# Shaping a minibinder against a GIY-YIG nuclease family protein

The target is a GIY-YIG nuclease family protein from Flavobacteriales, or possibly one domain of it.

Target sequence: MYKELKKIKVKNQFSFSIDDSLEEVCNAPENGSGIFLVYAVDGEEKELIMLGSTGTIQNDGTLKSKNGGLFDKIVNGHQFAKTGRKYSWPAQMKLENIARLEVYWYETFNDKNKVIPTFLEGQILQNYLDENARLPRWNVAF

The starting binder has 66 residues, forming two helices joined by a loop: DDDAEAAALDADIAELATTITDLENGNYNDPGYPKIPPSTLPIFIETLKKFLKKLLKKKKKRALAQ

Structure prediction before any mutation:
């Protein structure tokens, strides 16, 4: 676990197998903003393959939330094609022979924590880059 | 409500159909995401087509239940 995540109070995880409905298994909040980490799982081996985030801080210090929050970002956010992850993740997992993902989400900006989502995302991506000389393989750029 | 659910279903159907057509026409660049290699594109498209078929069946079932 990245040390920056230890202080985040509102957090959970879910598994997504290729035959699951992402809409049904995703337990992320519809009214919360923060980050999510995606791991490809092969037996006991676990690879961080993506970081994502939602929610922006306005000039007055207030959070501008995405409609549907982390839930909508994870389930309906576009990736690999102009369609939501509920369709594109199974498609990509099939061609890469990934049977299961583990997704960890963290609500980083609320009444308990005041961490800008993209800042925390950037800190973790920087740590990954320092260790691996690349971004996670589903992150194209940052 | 039922109208909102029907609209969301129609939106998903339209989105999938459009994306499948774009991919078949070689129009698959989405900024910020890796390109799908041409050799694996048929598998990716086939999977999306299976979802589209499921959504069309769901739409027909909802219409019959009305």
């Amino acid at each position: 676990m990245y040390k920056e995540l230890k202080k985040i109070k509102v957090k959970n995880q879910f598994s997504f197998s290729i035959d699951d409905s992402l809409e049904e298994v995703c337990n992320a909040p519809e009214n919360g903003s923060g980050i999510f980490l995606v791991y490809a799982v092969d037996g006991e081996e676990k690879e961080l393959i993506m970081l994502g985030s939602t929610g922006t801080i306005q000039n007055d210090g207030t959070l501008k939330s995405k409609n549907g929050g982390l839930f909508d970002k994870i389930v309906n956010g576009h990736q690999f094609a102009k369609t939501g992850r509920k369709y594109s993740w199974p498609a990509q997992m099939k061609l890469e022979n990934i049977a299961r993902l583990e997704v960890y989400w963290y609500e980083t900006f609320n009444d308990k924590n005041k961490v800008i989502p993209t800042f925390l995302e950037g800190q973790i991506l920087q740590n990954y880059l320092d260790e691996n000389a690349r971004l996670p393989r589903w992150n194209v750029a940052f | 409500d039922d109208d909102a659910e029907a609209a969301a279903l129609d939106a998903d159907i339209a989105e999938l159909a459009t994306t499948i057509t774009d991919l078949e026409n070689g129009n698959y660049n989405d900024p910020g995401y890796p390109k799908i290699p041409p050799s694996t594109l048929p598998i990716f498209i086939e999977t999306l087509k299976k979802f589209l078929k499921k959504l069309l069946k769901k739409k027909k079932k909802r219409a019959l239940a009305q």

The site combines a target loop, H78 to G84, with the helical residues N76, K86, Y87, S88, P90, A91, Q92, K94 and L95. It mixes positively charged lysines with aromatic and other nonpolar side chains.

All structures and binding effects here are computed, not measured, and may be mistaken. Each variant is compared with the template, meaning the best design so far. Swap positions always refer to the binder.

## T to S at position 21, G to A at 32, I to E at 43

What comes of two small swaps and a new acid in the second helix? Predicted binding is improved, and this variant becomes the template.

Binder E43 rests against target L95 as isoleucine did, presumably using the nonpolar stem of its side chain. Position 21 stays clear of the target, and A32 has no lasting contact where glycine grazed target V140. These contacts do not explain the gain.

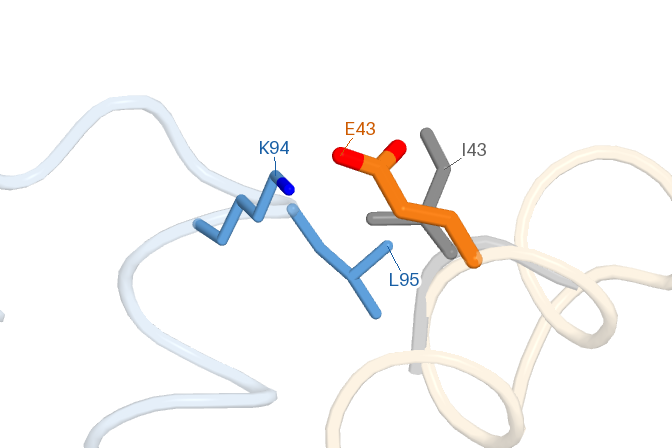
I to E at position 43 beside target K94 and L95, with the old side chain gray, the new one orange and target residues blue. The close-ups each come from a single predicted structure, whose polar contacts are dashed; the text goes by what most predictions agree on, which may be fewer bonds.

## T to S at position 40, L to N at 55

How do a smaller loop residue and an amide in the second helix fare? The calculation favors the pair, and both are carried forward.

Binder L55 lay against target Y87, whereas N55 forms a hydrogen bond to it. Binder S40 keeps threonine's contact with target L95. An amide suits tyrosine's hydroxyl group, so the new bond is a plausible cause, though neither swap is tested alone.

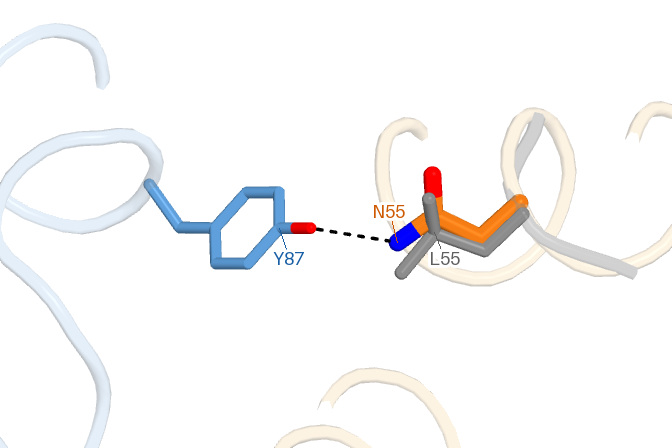
L to N at position 55, with target Y87.

## D to Q at position 12, Y to V at 28, S to I at 40

What if the first helix loses a charge while the loop gains branched side chains? Predicted affinity falls sharply, and the template stays.

Binder Q12 still touches and hydrogen-bonds to target Y87, but a neutral amide cannot keep aspartate's salt bridge to target K86. That loss may outweigh the hydrogen bonds binder E15 gains to target T83 and the G84 backbone. Position 28 remains off the interface, and I40 still meets target L95.

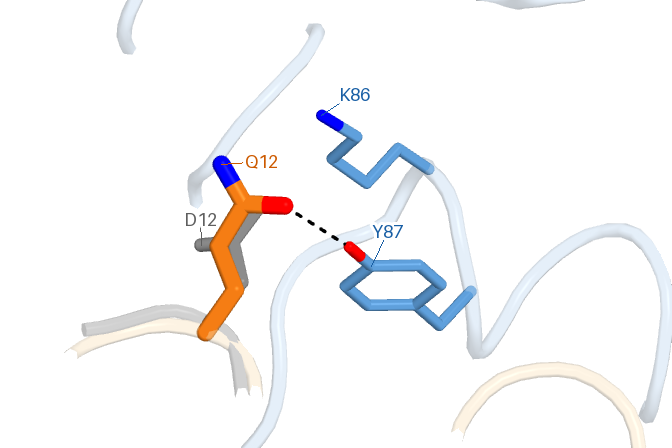
D to Q at position 12, with target K86 and Y87.

## D to E at position 12, D to A at 30, E to A at 43

What follows from lengthening one acid and removing two others? The variant is predicted to bind worse and is set aside.

Binder E12 keeps the salt bridge to target K86 and the hydrogen bond to Y87, but loses its packing against that tyrosine and approaches target E23, which may repel it. In the binder, A43 only grazes target L95, A30 gives up a faint contact with target K82, and E15 stops packing against target H78. Any of these could contribute.

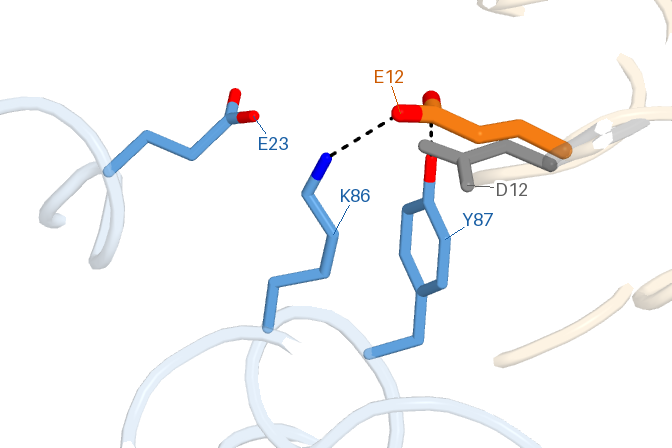
D to E at position 12, with target E23, K86 and Y87.

## L to V at position 16, F to L at 51

How does a smaller nonpolar residue in each helix affect the design? Predicted binding is greatly reduced, so neither is kept.

Binder V16 still reaches target Y87, and L51 still meets target Y87 and P90, while binder E15 loses contact with target K82. Shorter side chains may fill the space less snugly, and leucine lacks the aromatic face that suits tyrosine and proline rings.

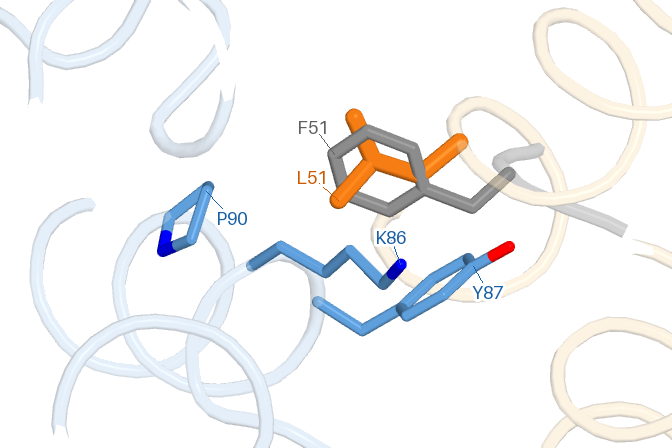
F to L at position 51, with target K86, Y87 and P90.

## N to D at position 29, T to V at 47

What happens with an extra loop acid and one less hydroxyl in the second helix? Predicted binding is essentially unchanged, and the template stands.

Binder V47 extends threonine's contact with target A91 to P90 and K94, and binder K50 no longer sits near the like charge of target K94. Position 29 makes no lasting contact. The changes look helpful, yet bring no clear predicted benefit.

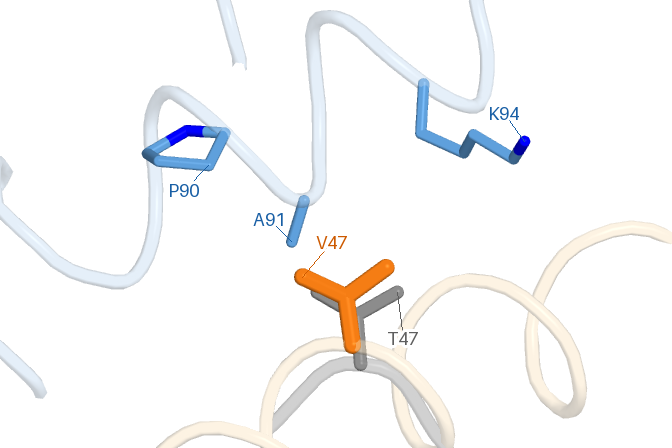
T to V at position 47, with target P90, A91 and K94.

## S to L at position 40, T to E at 47

Do a loop leucine and a glutamate in the second helix make a difference? Predicted affinity stays about level, and neither swap is adopted.

Binder E47 keeps the contact with target A91 and adds packing and a salt bridge with K94. Binder L40 meets target L95, as serine did. Burying charges carries a cost in lost hydration, which may offset the new bridge.

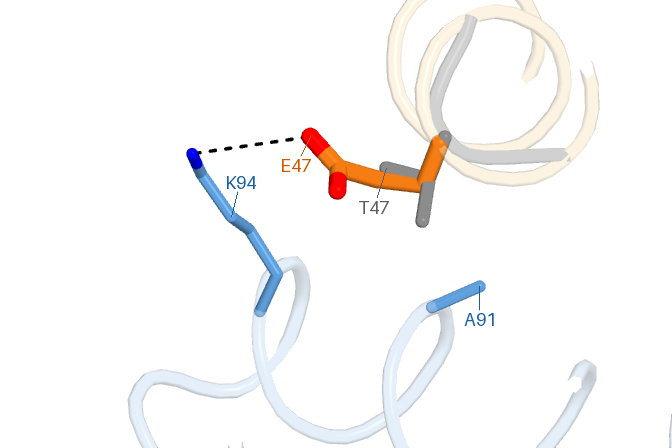
T to E at position 47, with target A91 and K94.

## D to Q at position 12, E to Y at 15, L to W at 48

What if the helices lose two acids and gain two large rings? The calculation strongly disfavors this variant, and it is dropped.

In the template, D12 bonds to target K86 and Y87, E15 hydrogen-bonds to target H78, and L48 rests against target Y87. The variant cannot be placed reliably, so its contacts are unknown. Lost polar pairing and crowding are both possible.

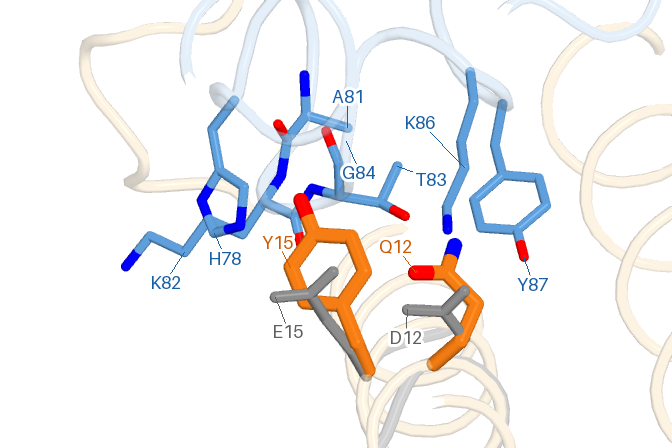
E to Y at position 15 and D to Q at 12, overlaid on the template's pose, with target H78, A81 to G84, K86 and Y87.

## Y to F at position 33, F to Y at 44, F to H at 51

How does exchanging one ring for another at these positions turn out? The variant is predicted to bind much worse, leaving the template in place.

Binder Y44 keeps target F80, A91 and L95 but loses A81 and Q92. Binder H51 retains target Y87 without P90, and F33 in the binder loop retains target H78 and Q79 without K82. The more polar rings at 44 and 51 may suit this largely nonpolar surface poorly.

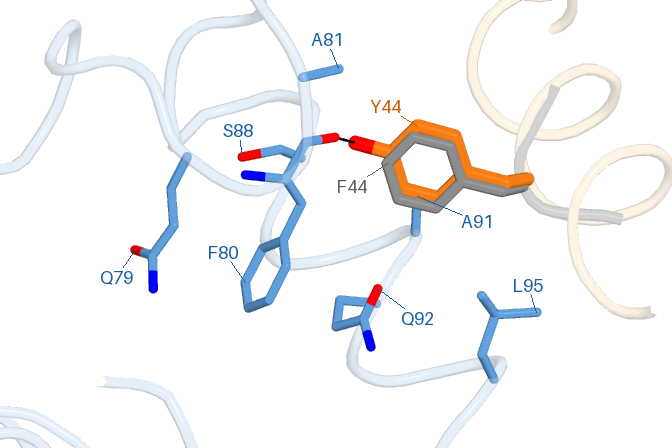
F to Y at position 44, with target residues including F80, A81, A91, Q92 and L95.

## T to S at position 19, N to I at 27, K to A at 60

What is the effect of trimming a side chain in each helix and making the loop more nonpolar? The calculation shows no real preference, so the template is retained.

Binder S19 preserves the hydrogen bond to the backbone of target K82, as expected of another hydroxyl residue. Binder positions 19 and 15 both stop packing against that lysine, while binder D22 gains a salt bridge to it, perhaps in compensation. Positions 27 and 60 remain outside the interface.

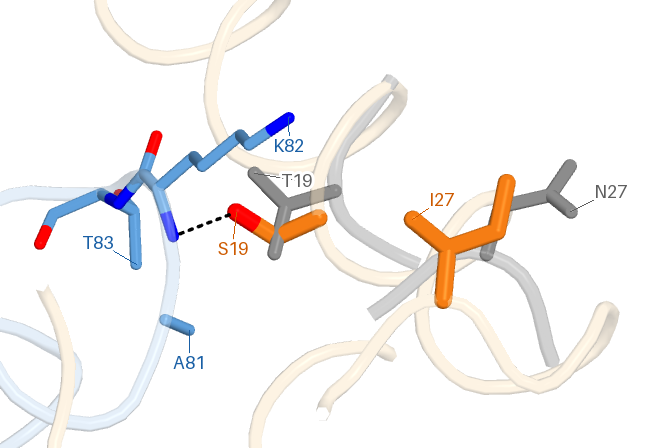
T to S at position 19 and N to I at 27, with target A81, K82 and T83.

## E to N at position 15, S to L at 40, F to V at 51

What do shorter helix side chains do alongside a loop leucine? Predicted affinity falls steeply, and the swaps are discarded.

No dependable pose emerges. In the template, E15 lies against target H78, K82 and T83, and F51 against target Y87 and P90. Since L40 appeared earlier in a neutral variant, shortening 15 or 51 is the likelier cause.

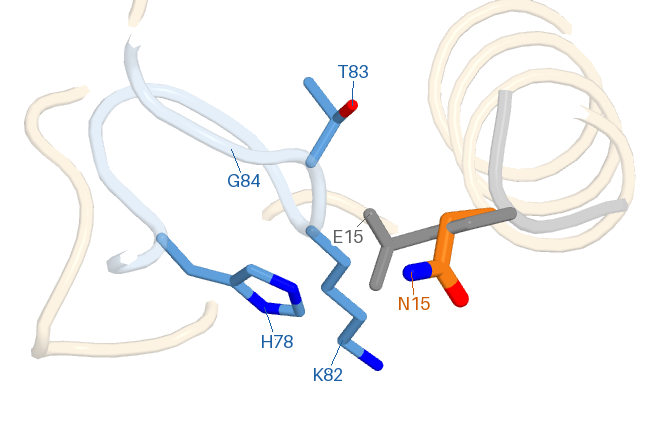
E to N at position 15, with target H78, K82, T83 and G84.

## D to K at position 12, L to K at 48

How does a new lysine in each helix fare? Predicted binding is severely reduced, and the template stays.

The modelled complex is too uncertain to read. Chemically, binder K12 would put a positive charge where aspartate paired with target K86, and K48 would put another where leucine lay against target Y87. Both seem ill suited to a lysine-rich site.

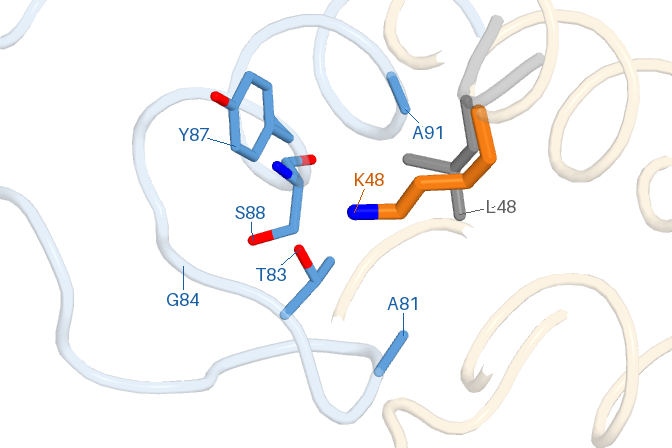
L to K at position 48, overlaid on the template's pose, with target A81, T83, G84, Y87, S88 and A91.

## E to V at position 15, Y to Q at 28, F to R at 51

What if an acid turns nonpolar while two rings give way to polar chains? This variant is heavily disfavored by the calculation and goes no further.

Its placement is unreliable. Valine cannot supply binder E15's side-chain hydrogen bond to target H78, and arginine is probably a poor substitute for binder F51 against target Y87 and P90. Position 28 has no lasting template contact to lose.

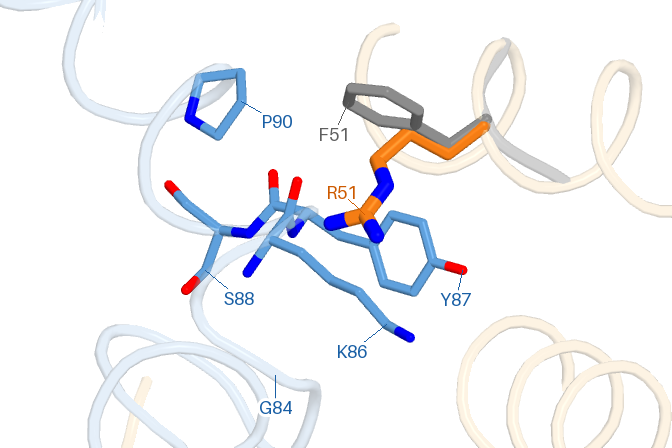
F to R at position 51, overlaid on the template's pose, with target G84, K86, Y87, S88 and P90.

## P to Y at position 31, I to V at 36, N to I at 55

What results from two loop swaps and a nonpolar residue at 55? Predicted affinity falls, and none is retained.

Binder I55 trades the hydrogen bond to target Y87 for plain packing, which fits the idea that asparagine helps here. The binder loop also shifts: Y31 reaches target V140, K35 replaces P34 against target F80, and V36 adds target Q92 to its faint contacts with F80 and L95. The loop could therefore share in the loss.

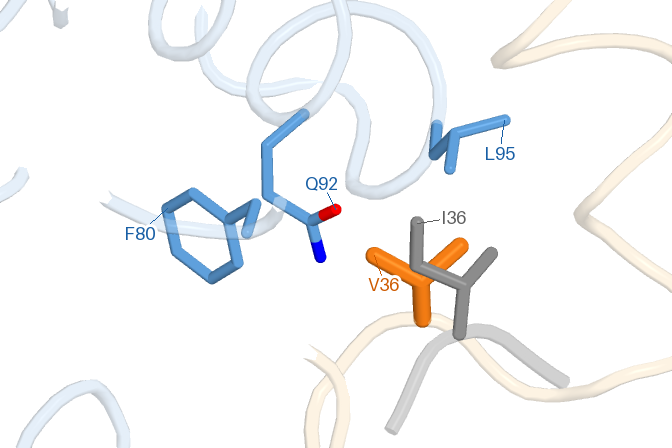
I to V at position 36, with target F80, Q92 and L95.

## E to V at position 15, P to S at 31, N to D at 55

What happens when the first helix loses an acid, the second gains one and the loop loses a proline? The variant is predicted to bind worse, so the template holds.

Binder V15 loses target H78 and only brushes K82 and T83. Binder D55 touches and hydrogen-bonds to target Y87, but binder D12 loses its own bond to that residue. Binder T19 gains contact with target T83, while position 31 stays free. The missing hydrogen bonds offer a reasonable explanation.

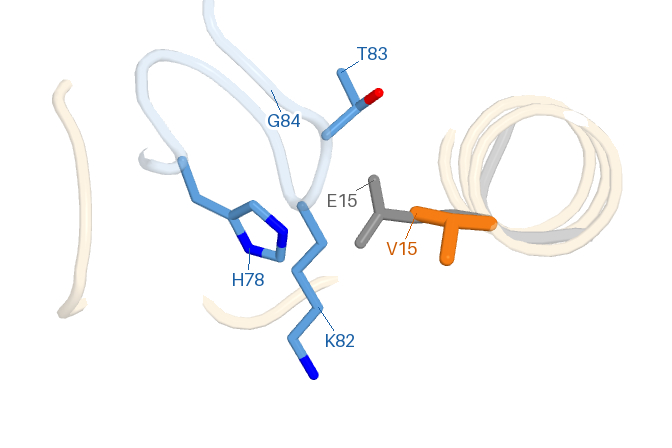
E to V at position 15, with target H78, K82, T83 and G84.

## A to I at position 32, F to R at 51

How do a bulkier loop residue and an arginine in the second helix combine? Predicted binding is sharply reduced, and both are left behind.

There is no trustworthy pose to inspect. In the template, A32 merely grazes target V140, whereas F51 sits against target Y87 and P90. Every variant replacing F51 is predicted to bind far worse, which points to that ring, although it is never swapped alone.

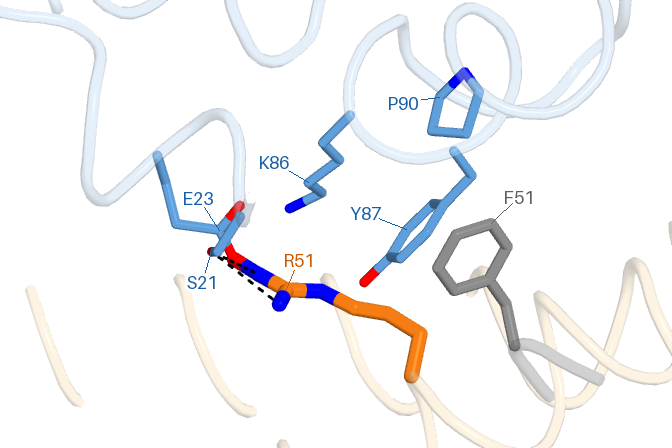
F to R at position 51, with target S21, E23, K86, Y87 and P90.

## A to R at position 11, D to H at 30, I to Y at 36

What comes of an arginine in the first helix and two rings in the loop? Predicted affinity rises, and all three swaps enter the template.

Binder R11 hydrogen-bonds to target N76, which alanine did not reach, despite lying near the positive target K86. Binder H30 settles against target K82, which aspartate only brushed, while Y36 gives up faint contacts with target F80 and L95.

Elsewhere in the binder, A32 gains a backbone-to-backbone hydrogen bond with target F80, T19 gains contact with target A81 and T83, and E15 leaves target K82. A closer fit along the target loop may contribute to the gain.

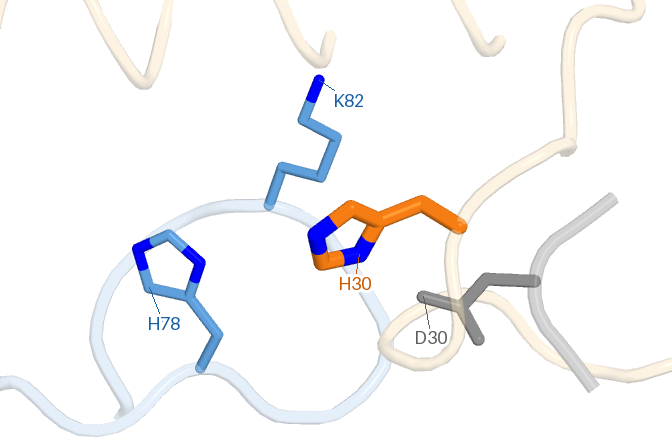
D to H at position 30, with target H78 and K82.

## R to L at position 11, D to Q at 22, S to A at 40

What if the first helix sheds two charges and the loop a hydroxyl? The calculation disfavors the variant, and the template is kept.

Binder L11 loses the hydrogen bond to target N76, and Q22 only skims target K82 where aspartate formed a salt bridge. Binder E15 stops packing against target H78 and T83, as does H30 against target K82. Binder A40 still meets target L95, now joined by Y36, but this apparently fails to offset the losses.

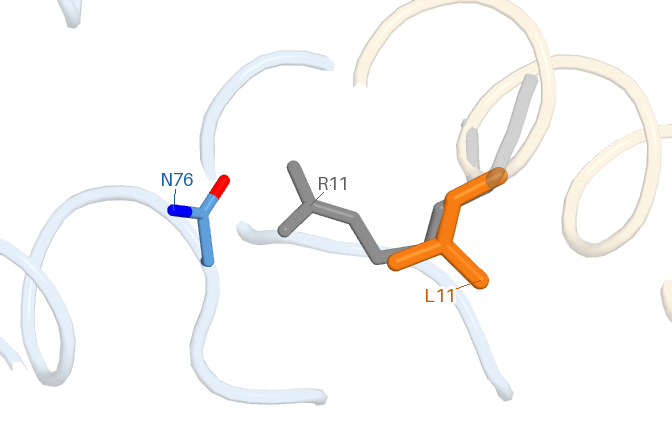
R to L at position 11, with target N76.

## The final design and what the target wants

The best design is the template that gained R11, H30 and Y36, and it also carries S21, A32, S40, E43 and N55. It is predicted to bind far better than the start, with a confidently modelled interface.

Final sequence: DDDAEAAALDRDIAELATTISDLENGNYNHPAYPKYPPSSLPEFIETLKKFLKKNLKKKKKRALAQ

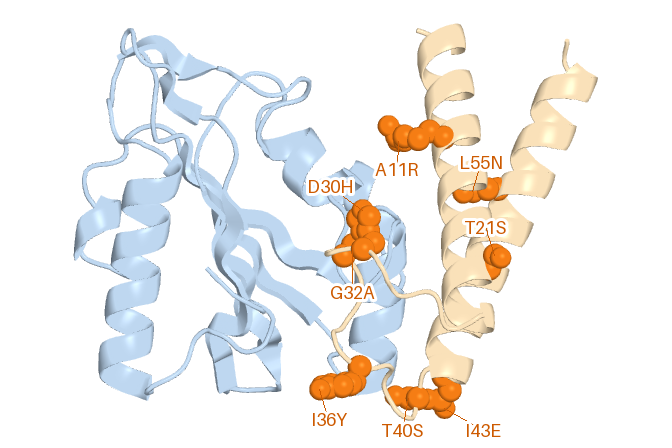
The final complex, with the target pale blue, the binder pale orange and side chains that differ from the start as orange spheres.

The predictions favor a nonpolar center: binder F44 against target F80, A81, A91, Q92 and L95, F51 against target Y87 and P90, and leucines at 16 and 48 beside target Y87.

Around it, they favor well-placed polar groups on the binder: a short acid at 12 for target K86 and Y87, glutamate at 15 for target H78, and asparagine at 55 for target Y87. The favored design also pairs R11 with target N76 and gathers T19, D22 and H30 around target K82. Binder position 47 appears tolerant, and extra contacts there bring no clear predicted gain.

The calculation disfavors variants that shrink the central side chains or make them more polar, remove the acids at 12 or 15, or add lysines at 12 and 48. Because the swaps always come in groups, each single-position preference remains an inference.